The target is an HNH endonuclease family protein from an unclassified Curtobacterium.

Target sequence: MLSGTLVSPYTGATIDFVRGNTTSTLVQIDHVVALENAWRTGAQQLSQREREALANDPENLFAVDGHSNSQKRSGDAATWLPADKAFRCTYVEHQVSVKSSYRLWVTPAERDAMTRILRNC

Starting nanobody, numbered sequentially along the chain: QVQLQESGGGLVQAGGSLRLSCAASGGTSDLFAMAWFRQAPGKAREFAAGILRRSGYTDYEDSVKGRFTISRDNAKNTMYLQMNSLKPEDTAVYYCAARELGLGLTLSPEDDYDYWGKGTQVTVSS

Computed backbone of the complex, before any changes:
Amino acid sequence: MLSGTLVSPYTGATIDFVRGNTTSTLVQIDHVVALENAWRTGAQQLSQREREALANDPENLFAVDGHSNSQKRSGDAATWLPADKAFRCTYVEHQVSVKSSYRLWVTPAERDAMTRILRNC
Amino acid sequence: QVQLQESGGGLVQAGGSLRLSCAASGGTSDLFAMAWFRQAPGKAREFAAGILRRSGYTDYEDSVKGRFTISRDNAKNTMYLQMNSLKPEDTAVYYCAARELGLGLTLSPEDDYDYWGKGTQVTVSS
């Protein structure tokens, strides 16, 4: 069997793919804390080595559907959340953990959105 | 109102161990992080260790790394500090602190903590 599946954590939907065809572009790696958001919220103060660590940190990387990744772009919890509501707790928890470990901060809108999600986890 | 109650302090010989506990009660659902601060005689209160409530990410002051371990039990709303290889310079009043999510996510700034316990004395004899 030369096929595989991914259940995208952002949608809960199954992506079926066959090795070596265009369906493999439907799976993308997302930075859960987008690098542009990180830049705006403290990564400017990190060394280049630290920024590279952030970009490659497994805690900051999810394999996801390409549609969600395109919608999210550099969005934060205030501007975009996974469509799968059951994943939102995990999504926000990863954002908080990554930001804490790299000494980043959140904007007021980001804090408010994260608080709403985390309150019900 | 979140209320914090420390326990587990006492007198111990250098090289010994203690385990501190901090029970949180009240409206704890909004808590983001908890931490231990300590105040040695004649000194400012300083961060020792902190932990994020949900992920369990921890941070430690350099002087306690490898000797102290912070942990939590969310079901009991209780945080612990296991202190091993204690030294006379660890003598201090240890305060439990807790905070809600704010704009800064670093665990060490004292001013970010909204709720404080009364403290428990740890004395390490030489």

All structures and binding effects here were computed rather than measured, and they may be mistaken.

The first design introduced G102W into the binder's CDR3, where glycine had only grazed target V106 and R111. It ranked far lower than the starting nanobody, which remained the working design. No reliable binding pose emerged, perhaps because the loop had no room for an indole ring or needed glycine's backbone freedom.

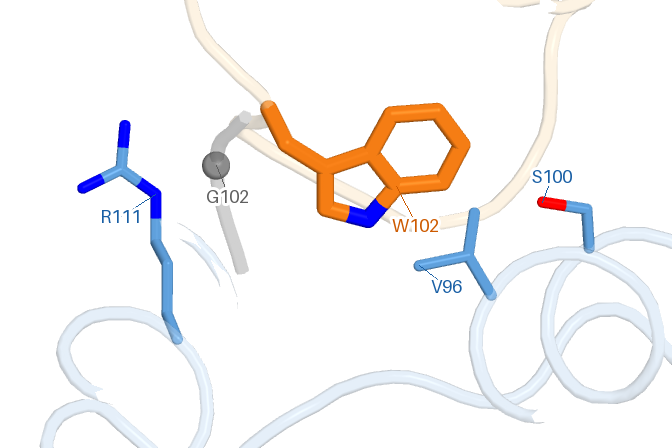
G102W near target V96, S100 and R111, with the old side chain gray, the new one orange and target residues blue. Only one of the repeated predictions is pictured each time, with dashes for its possible hydrogen bonds; the discussion ignores those that don't recur across predictions.

L105S changed a CDR3 leucine that lay against target K99, S100 and V106 and hydrogen-bonded to S100 through its backbone. The mutation was predicted to be severely damaging and was dropped. The binder could not be placed with confidence, suggesting that a small, polar serine could not replace leucine's nonpolar bulk.

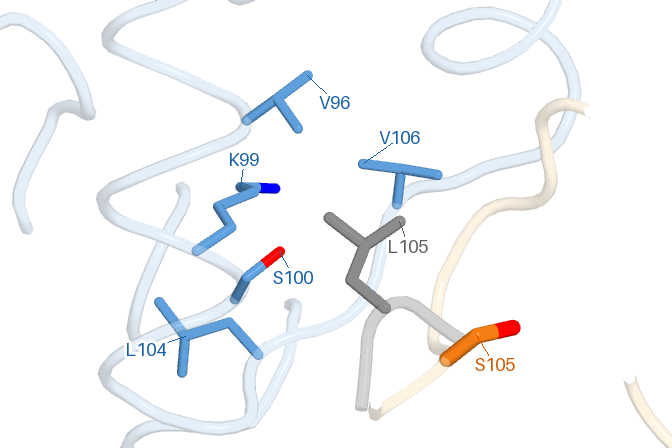
L105S overlaid on the earlier pose, beside target K99, S100 and V106.

In CDR2, L52D replaced a leucine at the fringe of target V96, S97 and S100. This design was predicted to bind far more weakly, so leucine stayed. Its pose was uncertain. Even a lightly contacting position may be too sheltered from water to accept a charge.

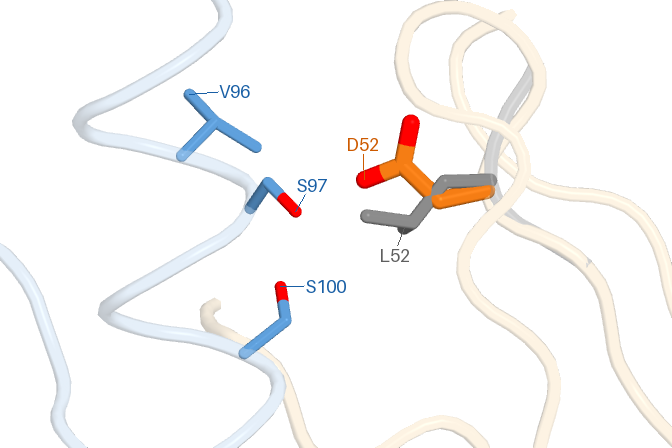
L52D overlaid on the earlier pose, beside target V96, S97 and S100.

L105D put aspartate in place of the leucine resting on target K99, S100 and V106. It ranked far lower and was discarded. No convincing complex formed despite the nearby lysine, probably because the carboxylate sacrificed nonpolar packing and was costly to strip of water.

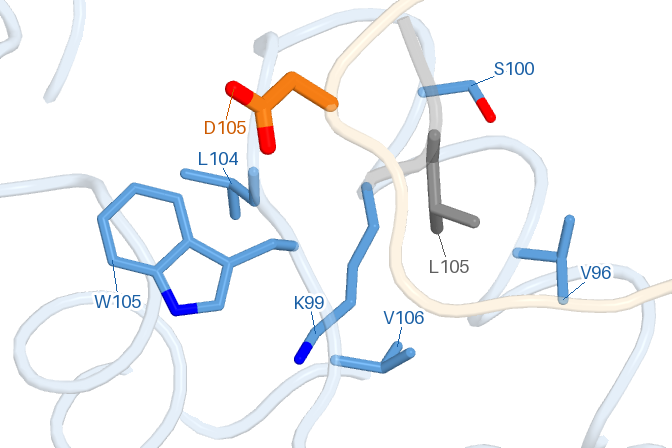
L105D overlaid on the earlier pose, beside target K99, S100 and V106.

G104H added a side chain where a CDR3 glycine had scarcely reached target W105. The mutation was expected to enhance affinity and entered the working design. Histidine settled against the tryptophan, and its ring likely made use of aromatic surface that glycine had left uncovered.

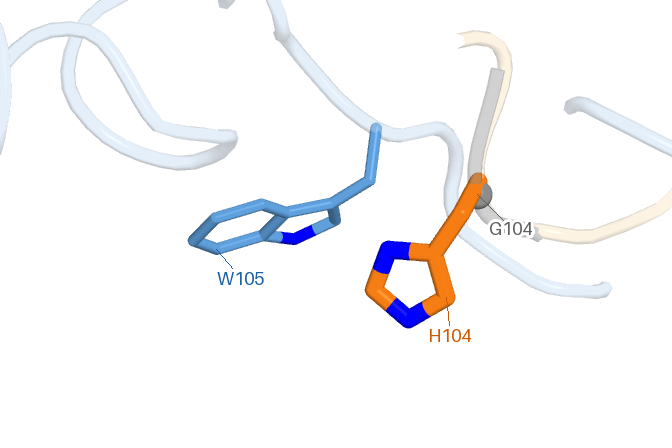
G104H beside target W105.

S55L exchanged a CDR2 serine that hydrogen-bonded to target S97. It was predicted to be tolerated, with little change in rank, and was not adopted. Leucine leaned on target E93 and S97, while binder L105 lost a contact with target V96. The added packing may have roughly repaid the losses.

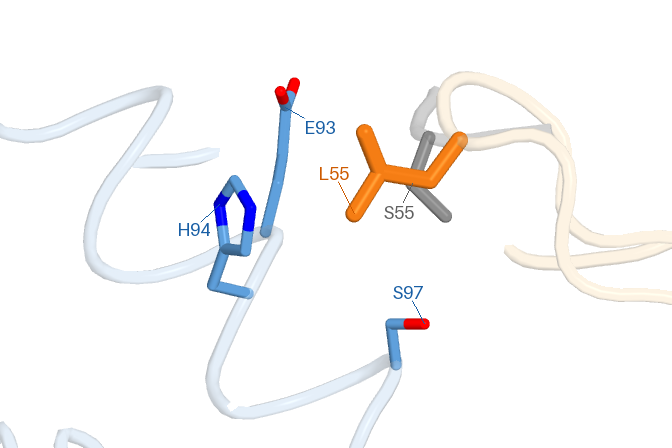
S55L with target E93, H94 and S97.

L101Y altered the CDR3 leucine seated against target R111, M114 and T115. Predicted binding was much weaker, and leucine was retained. Tyrosine kept T115 but met target V96 and L118 instead of R111 and M114. Binder R54 also gained target L118, while binder L105 lost target K99. The larger ring apparently could not occupy leucine's place.

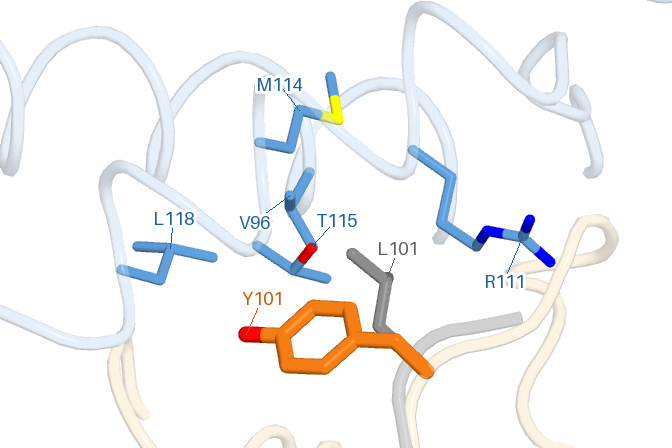
L101Y among target V96, R111, M114, T115 and L118.

In CDR1, F32S removed a phenyl ring that covered target V96. The design ranked far below the working design and was set aside. It had no dependable pose, which suggested that the ring supplied an important hydrophobic contact or supported the neighboring loops.

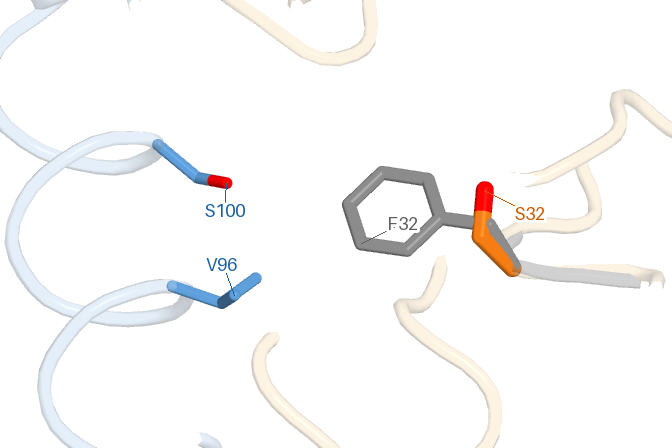
F32S overlaid on the earlier pose, near target V96 and S100.

Y57K replaced a CDR2 tyrosine lying on target S100 and S101. It was predicted to be advantageous and joined G104H in the working design. Lysine formed a salt bridge with target E59 and hydrogen bonds to target S97 and S101, although binder L105 lost contact with target V96. A flexible, positively charged side chain seemed better matched to this acidic, hydroxyl-rich patch.

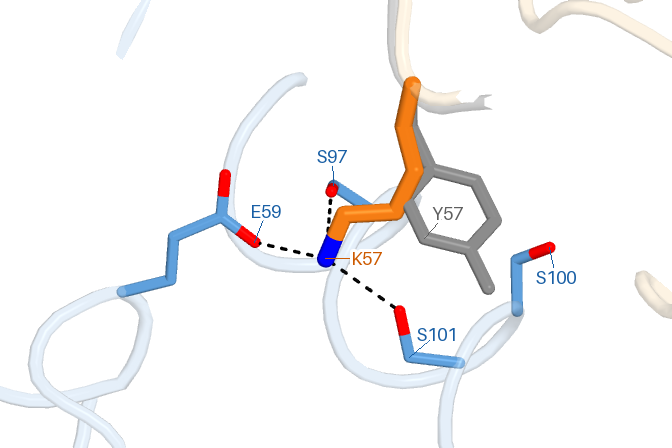
Y57K with target E59, S97, S100 and S101.

L103F changed a CDR3 leucine that touched target V106, P108 and R111 and shared a backbone hydrogen bond with V106. The mutation was expected to reduce affinity and was not kept. Phenylalanine preserved that bond and the P108 and R111 contacts, but its packing moved from target V106 to T107. Binder L105 regained target V96. Leucine's branched shape probably fitted against V106 better than a flat ring did.

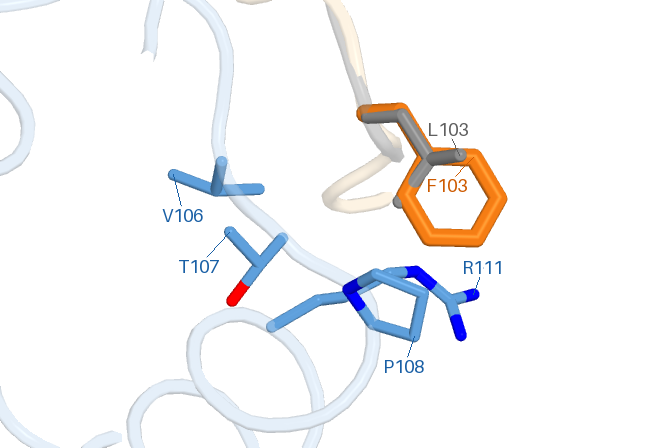
L103F beside target V106, T107, P108 and R111.

T106A trimmed a CDR3 threonine in contact with target R103. This design ranked higher and became the working design. Alanine still touched R103, binder L52 now packed against target S100, and binder L105 gained a backbone hydrogen bond with target L104, though binder K57 lost its bond to target S97. The smaller side chain may have let the two backbones draw closer.

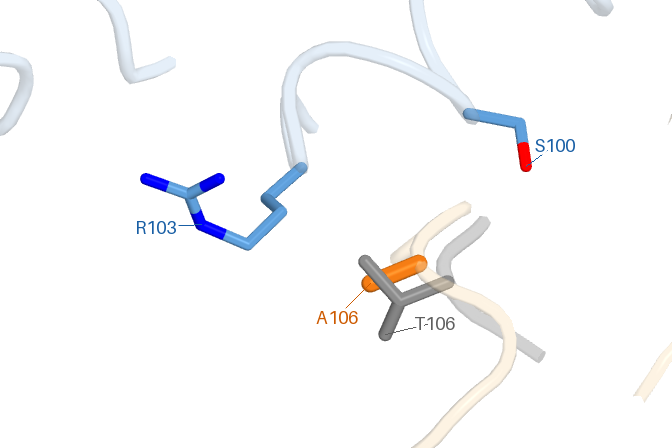
T106A near target S100 and R103.

L105I moved the side-chain branch of the leucine that contacted target K99, S100 and V106 and now bonded through its backbone to target S100 and L104. It was predicted to be highly damaging and was rejected. Isoleucine kept the packing partners and added target V96, but both hydrogen bonds disappeared. Binder L52 also lost target S97 and S100, and binder H104 lost target W105. Branching next to the backbone likely displaced the loop.

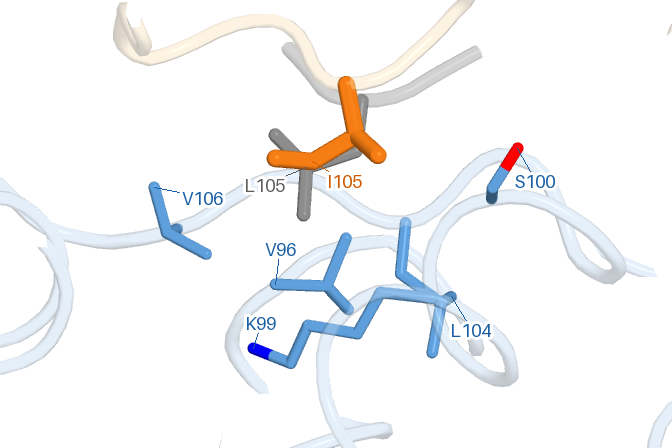
L105I among target V96, K99, S100, L104 and V106.

S55G removed a CDR2 side chain that by now only brushed target S97. The design was predicted to bind more weakly, so serine remained. Glycine lay just within reach of target E93. Binder K57 gained packing against target S101 but lost its salt bridge, and the two contacts gained with T106A vanished. Since leucine had been tolerated here, glycine's flexibility was a likelier cause than the missing hydroxyl.

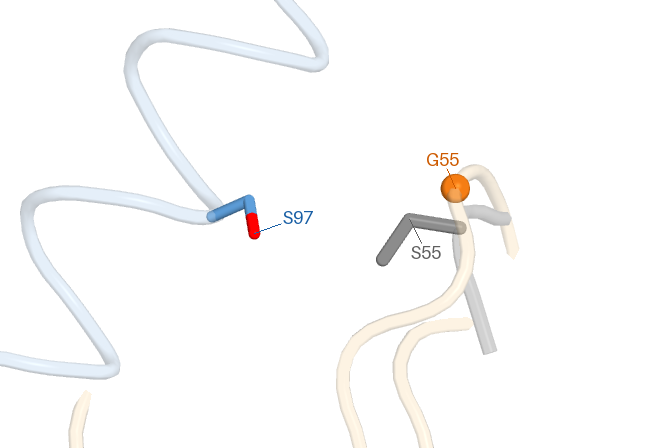
S55G near target S97.

R54I replaced the CDR2 arginine that lay along target E93 and formed a salt bridge with it. It ranked lower and was not carried forward. Isoleucine touched target E93 and C121 but could not pair with the charge, a plausible reason for the decline. Binder R53 gained a hydrogen bond to the target L118 backbone and binder K57 packed against target S97, but the contacts gained with T106A were lost, as was that between binder A106 and target R103.

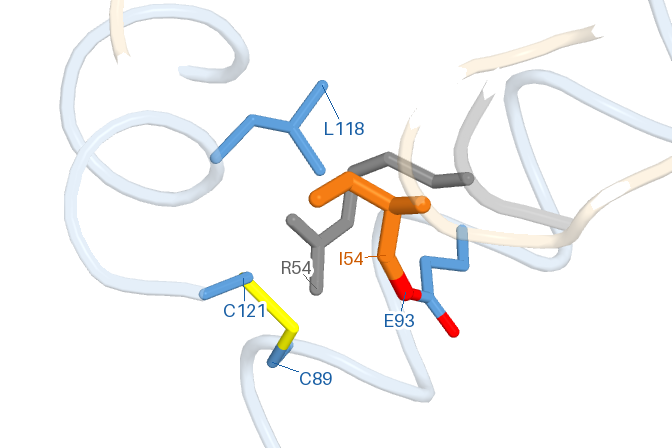
R54I with target C89, E93, L118 and C121.

L105F substituted an aromatic ring for the leucine nestled against target K99, S100 and V106, with its backbone bonds to target S100 and L104. The mutation was expected to reduce affinity, and leucine was kept. Like isoleucine, phenylalanine added target V96 to its packing partners but lost both bonds. Binder K57 gained hydrogen bonds to target S97, while binder L52 and A106 lost their packing. The site appeared to require leucine's shape as well as its hydrophobicity.

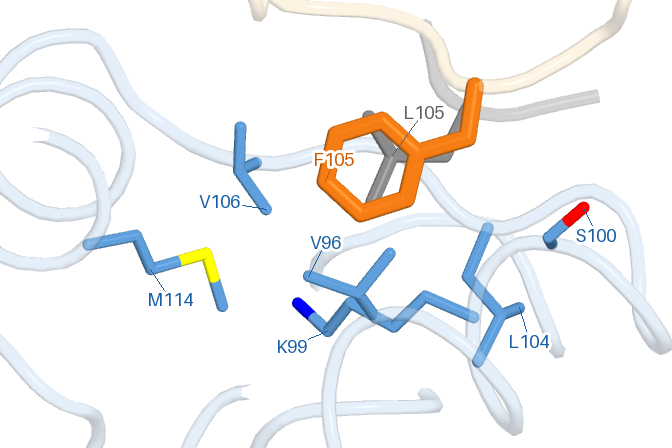
L105F among target V96, K99, S100, L104, V106 and M114.

The best design combined G104H, Y57K and T106A. It ranked far higher than the starting nanobody, and its interface was predicted with confidence.

Final sequence: QVQLQESGGGLVQAGGSLRLSCAASGGTSDLFAMAWFRQAPGKAREFAAGILRRSGKTDYEDSVKGRFTISRDNAKNTMYLQMNSLKPEDTAVYYCAARELGLHLALSPEDDYDYWGKGTQVTVSS

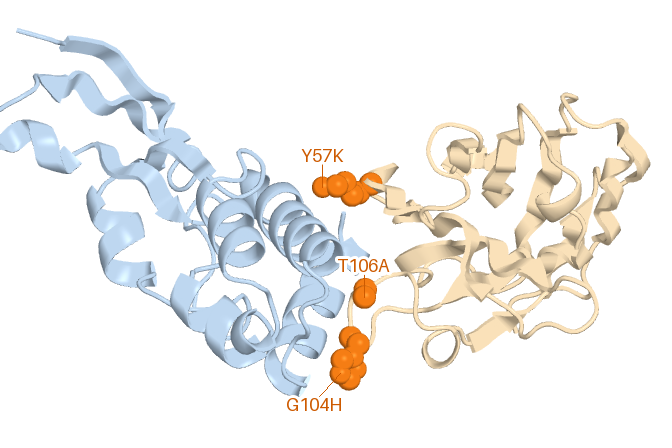
The final complex, with the target pale blue, the binder pale orange and the side chains introduced by Y57K, G104H and T106A as orange spheres.

For this target, the predictions favor a CDR3 with three well-fitted leucines: L101 against target R111 and M114, L103 against target P108 and R111, and L105 against target K99, S100 and V106. Backbone hydrogen bonds to target S100, L104 and V106 hold this loop in the model. The preferred loop also has a histidine ring at binder position 104 to meet target W105, and a small alanine at 106 beside target R103.

Around that core, the predictions favor nonpolar side chains at binder positions 32 and 52, with phenylalanine on target V96 and leucine by target S97 and S100. They also favor positive charges at binder 54 and 57, paired with target E93 and E59 respectively. In the binder, they argue against aromatic replacements for the three CDR3 leucines, isoleucine at 105, tryptophan at 102, glycine at 55, and trading the nonpolar residues at 32, 52 or 105 for small polar or acidic ones.